Scientist: An arginine stands out among the largely hydrophobic side chains of this site, on an XRE family transcriptional regulator with a cupin sensor from Bacteroidota. The binder is an 87-residue minibinder.

Target: MTEDIIIQISNKIKEKRKAKGITIQELADKAEVSKGLISQIENNRTVPSLLVLINIIRALNLDMNEFFNEIDQQNQGAKVIVKKNDEYTPFEKEPAKGFNYKRVLTKNIKNFPVDIVLLELKKGARRSQLVKTDAYEYKYIIKGKVEYLIDNEKYLLDTGDSLFFDGRLGHKPANIGEEDALILVVYFFIDAEK

Starting binder: DNYSKYATERFAIENESPDGDLYEYVEVAIVGDRVYVKTKLRIGDRTLEKEYDLSKSEFERRGGNLMAYAFKALEDLGKEMEELARQ

Modelled complex:
């Protein structure tokens, strides 16, 4: 869609400006637009004209083919990824009885690793020790009843409930239901240098 | 006139201001060994449109990037509109 491409261009403009050490005011002066407009464009708060975007790219003194080739490479690999159930791979995190992990998809999105996982908790499964992960975590209970202890508070979740939290807080799950539980987990890994 | 059904590669972008005073359109499509370009720019009461084609080999010599070519084509139309306004 048009807005998606404009957002990608605007993000690249910000990236290139910072890489060159150029201030918003300096770019505004060169592009003959207001500082406020540059700020709004860079933060995706306005939809500028395409001619204004071109003028700003020119003001950064960038090669147009190189600039847009980099945007094409942001969509690197297949634009659509299909993962069949038989392609999911088992893996282990910290050992825990009754925890069965399957990796669905791992992908970098704009330099942020995202990991999508199916977690099966057998009846009675729980961790004895708290864990921490350098990631934000989204969890959706596909089936079952689970308890999450996070930062010394208990959160009870049934089928269809979801949970989002900063994984750097100490946390642990427990299957408190009468059947095996299945949880969709999405990790948004945190860049330690930023 | 829409190349979306026939093109092996295509880029198109359309932008219109909320008040309708600005309309910007460009399409670049590879069809066989030809590259087709369509541009339209409206600013206020003035409208310019261009439609042309070039060989795929010429397109590749110019860098071979659909988005880059599209934005350059729209820029050229904008410059032409400015020249006409000064006459």

Colleague: That is the target's Arg58, at the edge of a mostly helical surface. Every structure and binding effect we discuss is computed, not measured.

Scientist: The starting binder is our baseline. Its Ile13, on the first strand, rests against target Thr2, Ile5 and Leu50. Does Ile13Leu bind less well?

Colleague: No, it is predicted to bind about as well. Leucine keeps Thr2 and Leu50 but leaves Ile5. Two nearby hydrogen bonds disappear while the binder's third helix adds packing, perhaps compensating. The baseline stays.

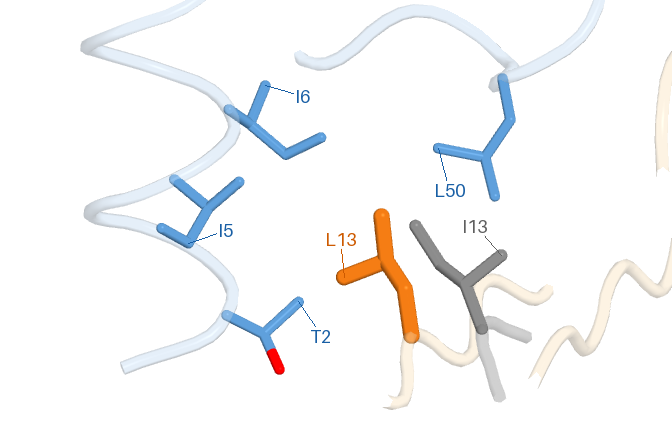
Ile13Leu near target Thr2, Ile5 and Leu50, with the old side chain gray, the new one orange and target residues blue. Here and below, any dashes link polar atoms that lie close in one sampled model; the description keeps to bonds found in a majority of the models.

Scientist: Binder Glu24, on the second strand, touches target Ser49 and Leu50 and hydrogen-bonds to the backbone of Leu50 and Leu51. Does Glu24Lys enhance affinity?

Colleague: No, predicted affinity falls sharply, and the design finds no reliable pose. Glutamate probably accepts hydrogen bonds from backbone NH groups at the start of that target helix, which lysine cannot do.

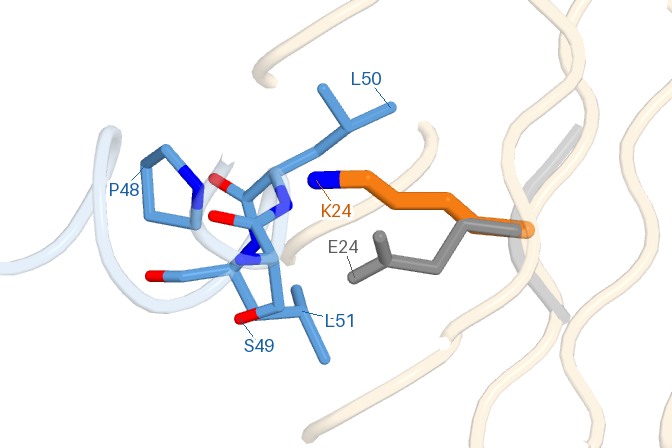
Glu24Lys overlaid on the baseline pose, by target Ser49, Leu50 and Leu51.

Scientist: Binder Glu14 makes a backbone hydrogen bond to target Thr2, and Ala68, on the third helix, touches target Asn65 and Phe68. Is the effect of Glu14Gln with Ala68Lys positive, negative or null?

Colleague: Strongly negative, in the prediction. Gln14 keeps its bond, and Lys68 adds target Met64 and a hydrogen bond to target Asn65. But the pose shifts, and binder Arg62 loses its backbone bond to that asparagine. Lysine may be too bulky here, though the mutations aren't separated.

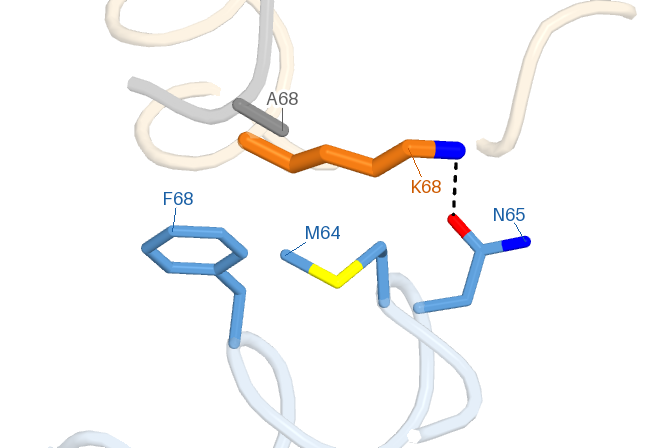
Ala68Lys beside target Met64, Asn65 and Phe68.

Scientist: Would Ile13Val with Leu41Tyr mature affinity? Binder Ile13 has its three partners, and Leu41, on the third strand, lies against target Leu51.

Colleague: No, the pair erodes predicted affinity. Tyr41 still touches Leu51, while the shorter Val13 reaches only Leu50. Thinner packing could explain it, but so could the larger tyrosine.

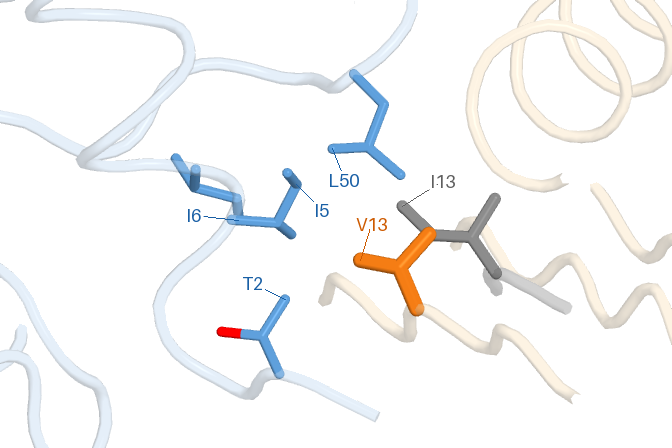
Ile13Val with target Thr2, Ile5 and Leu50.

Scientist: Binder Glu75, in the third helix, lies against target Ile54 and forms a salt bridge with Arg58. What do you expect from Glu75Pro?

Colleague: Probably much weaker binding. Proline touches target Leu51, Ile54 and Arg58, but the salt bridge is gone. Lacking a backbone NH, it likely strains the helix too.

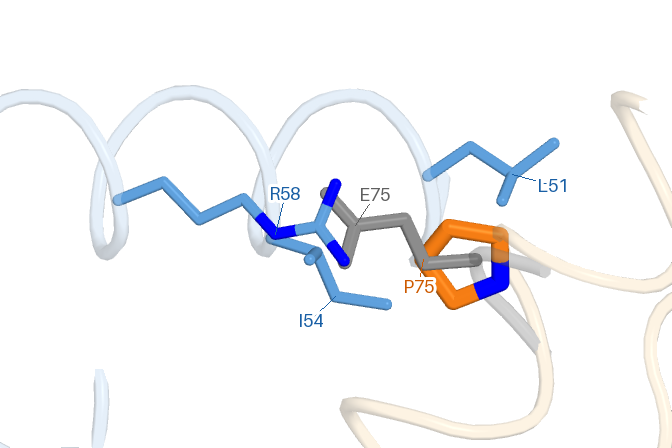
Glu75Pro facing target Leu51, Ile54 and Arg58, with the old binder overlaid on the new pose.

Scientist: Binder Leu22, on the second strand, contacts target Ser49. Is Leu22Tyr a gain, a loss or neutral?

Colleague: A large predicted loss. Tyrosine also reaches target Leu51, but the pose moves. Despite added packing from the third helix, the binder's first strand loses its hydrogen bonds to target Thr2 and Pro48 and Ile13's contact with Ile5. The ring may pry that edge away.

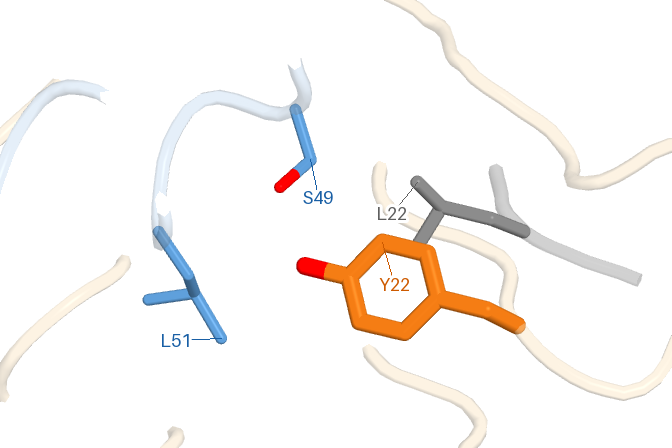
Leu22Tyr next to target Ser49 and Leu51.

Scientist: Binder Phe71, in the third helix, sits among target Ile9, Leu50, Ile54 and Phe68, while Glu75 pairs with Arg58. Does Phe71Trp with Glu75Met bind less well?

Colleague: Yes, far less well by prediction, with no trustworthy pose. Tryptophan may overfill the hydrophobic pocket, and methionine cannot form a salt bridge. Either could be responsible.

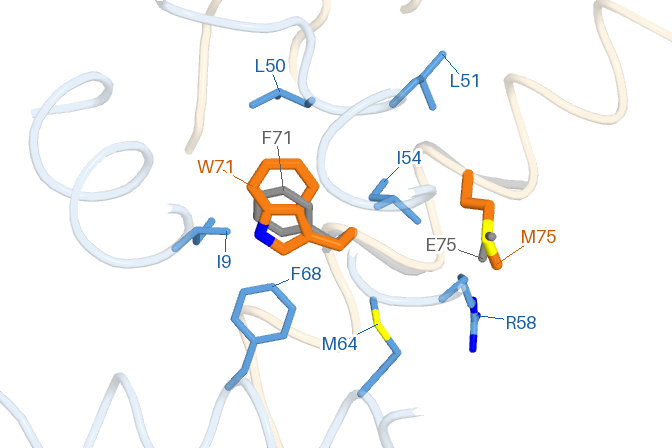
Phe71Trp and Glu75Met overlaid on the baseline pose, near target Ile9, Leu50, Ile54, Arg58 and Phe68.

Scientist: Binder Met67, also in that helix, covers target Ile5, Phe68 and Ile71, and Ile13 shares Ile5. Does Ile13Thr with Met67Arg enhance affinity?

Colleague: No, computed affinity is greatly diminished, and the binder's placement becomes uncertain. Both mutations bring polar groups to a greasy surface, where shedding water is probably costly. Their shares can't be told apart.

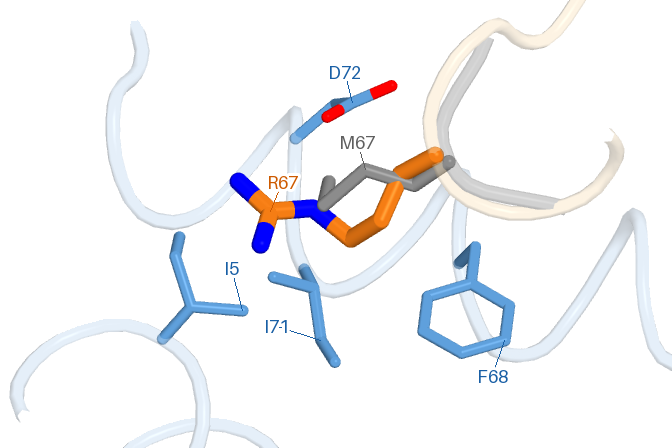
Met67Arg overlaid on the baseline pose, by target Ile5, Phe68 and Ile71.

Scientist: Take Glu75Ser alone, replacing the binder's partner for target Ile54 and Arg58. Positive, negative or null?

Colleague: Negative, as modelled. Serine keeps Ile54 and hydrogen-bonds to Arg58, but binder Lys79 now sits close to that like-charged arginine. A neutral hydrogen bond seems a poor substitute for the charge pair.

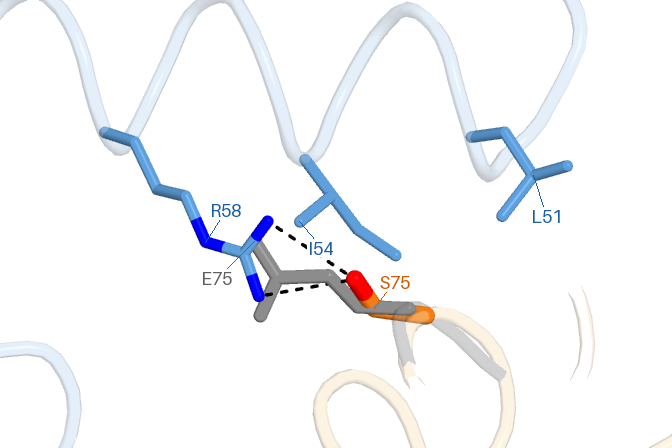
Glu75Ser with target Leu51, Ile54 and Arg58.

Scientist: Binder Lys72, in the third helix, only grazes target Arg58 and Met64. Would Lys72Met mature affinity?

Colleague: Yes, predicted affinity improves. Methionine settles against Met64, and a positive charge near Arg58 goes away; both plausibly help. This design becomes the baseline.

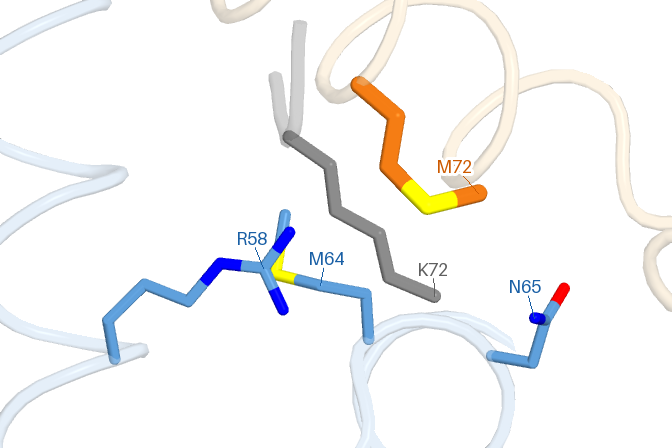
Lys72Met near target Arg58, Met64 and Asn65.

Scientist: Binder Asn15, on the first strand, touches target Leu50 and hydrogen-bonds to the Pro48 backbone. Asp19, in a binder loop, has no lasting contact. What should Asn15Leu with Asp19Glu do?

Colleague: Probably leave binding unchanged. Leu15 keeps Leu50 without the hydrogen bond, and Glu19 stays out of contact, so that bond looks dispensable. Neither mutation is kept.

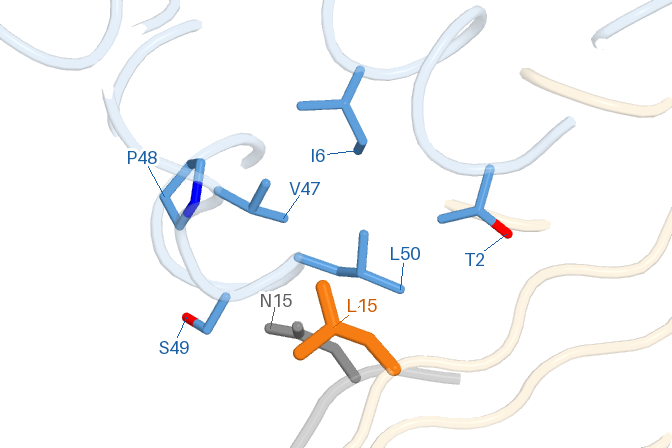
Asn15Leu beside target Pro48, Ser49 and Leu50.

Scientist: With Met72 in place, binder Glu24 still meets target Ser49 and the backbone of Leu50 and Leu51. Is Glu24Lys on this baseline a gain, a loss or neutral?

Colleague: A large predicted loss, again without a dependable pose. The improvement elsewhere apparently cannot replace those hydrogen bonds.

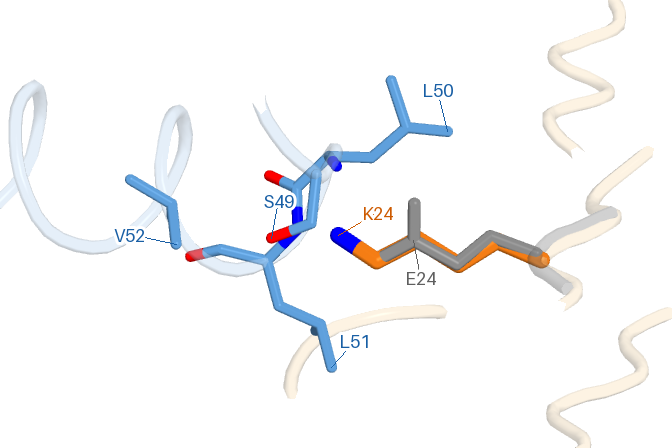
Glu24Lys overlaid on the baseline pose, by target Ser49, Leu50, Leu51 and Val52.

Scientist: Does Phe71Ile with Glu75Arg bind less well? These replace the binder's ring among target Ile9, Leu50, Ile54 and Phe68, and its acid beside Arg58.

Colleague: Yes, modelled binding is far weaker, and no convincing pose emerges. Isoleucine may underfill the pocket, and arginine would face another arginine. Position 71 never changes alone, so its role remains an inference.

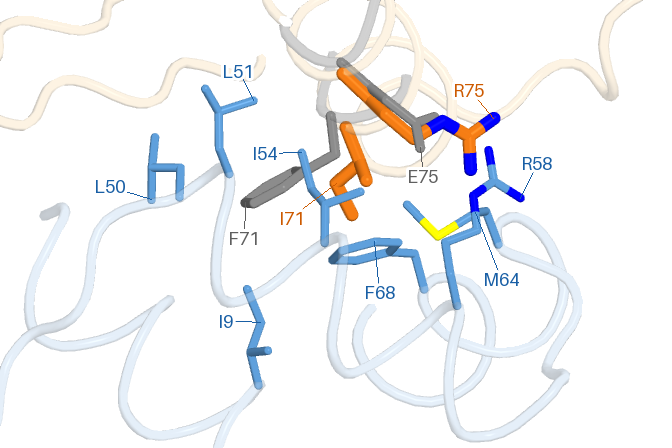
Phe71Ile and Glu75Arg overlaid on the baseline pose, near target Ile9, Leu50, Ile54, Arg58 and Phe68.

Scientist: Binder Gly78, in the third helix, just brushes target Leu51, and Asn15 contacts Pro48 and Leu50. Does Asn15Thr with Gly78Ala enhance affinity?

Colleague: Yes, predicted affinity is enhanced. Ala78 rests on Leu51 and Thr15 keeps Leu50, though the Pro48 bond and binder Leu22's contact with Ser49 lapse. Alanine may fill a gap and steady the helix, and threonine suits a strand, but neither can take sole credit. Both join the baseline.

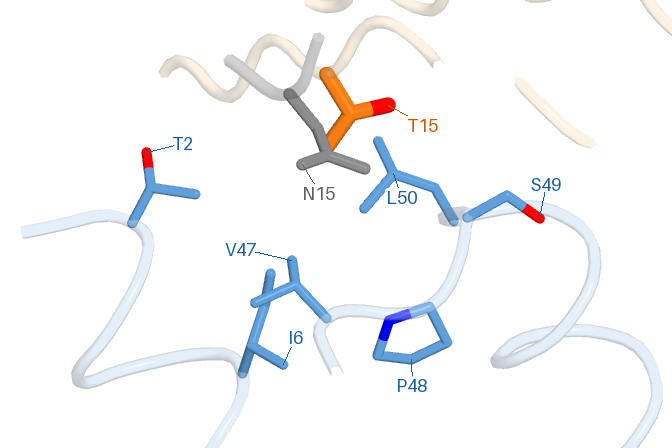
Asn15Thr beside target Pro48, Ser49 and Leu50.

Scientist: Binder Gly63, in a loop, makes only glancing contact with target Asn65. Is Gly63His positive, negative or null?

Colleague: Negative, by prediction. Histidine makes no firmer contact, and neighboring binder Arg62 loses its backbone hydrogen bond to target Asn65. The loop may need a backbone shape that glycine adopts easily. The baseline stays.

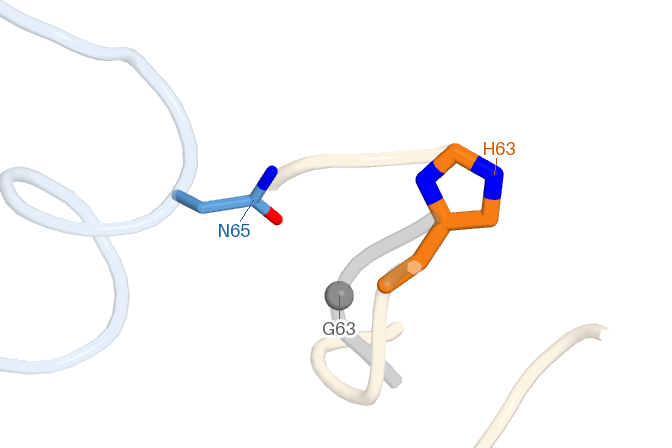
Gly63His near target Asn65, with the old binder overlaid on the new pose.

Scientist: Which design comes out best overall?

Colleague: The one carrying Asn15Thr, Lys72Met and Gly78Ala. It is predicted to bind far better than the starting binder, with a confidently modelled interface.

Final binder: DNYSKYATERFAIETESPDGDLYEYVEVAIVGDRVYVKTKLRIGDRTLEKEYDLSKSEFERRGGNLMAYAFMALEDLAKEMEELARQ

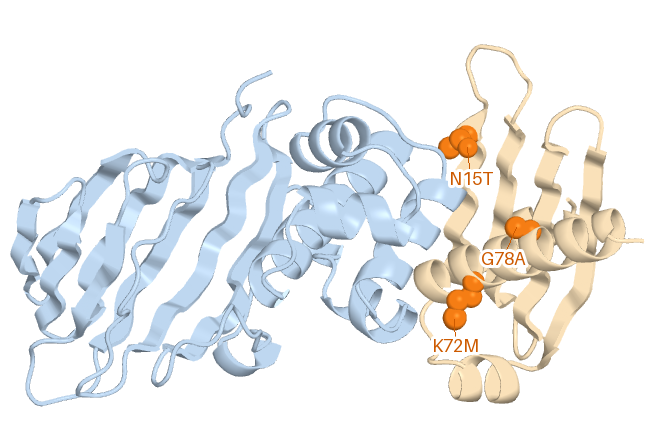
The final complex, with the target pale blue, the binder pale orange and side chains that differ from the start as orange spheres.

Scientist: So what does this target want from a binder?

Colleague: The predictions favor a hydrophobic center flanked by two acids. Binder Phe71 sits among target Ile9, Leu50, Ile54 and Phe68, supported by Met67, Leu74, Leu41 and an isoleucine or leucine at 13. Binder Glu24 bonds to the backbone of target Leu50 and Leu51, and Glu75 pairs with Arg58. At the rim, they favor binder Met72 against target Met64 and, as a pair, Thr15 on Leu50 and Ala78 on Leu51.

They disfavor replacing either acid, proline in the third helix, tyrosine at binder position 22 and histidine at 63. Less certainly, since these mutations come in pairs, they argue against resizing Phe71, enlarging Ala68 or making binder positions 13 and 67 polar. Extra contacts do not appear to pay when they shift the pose.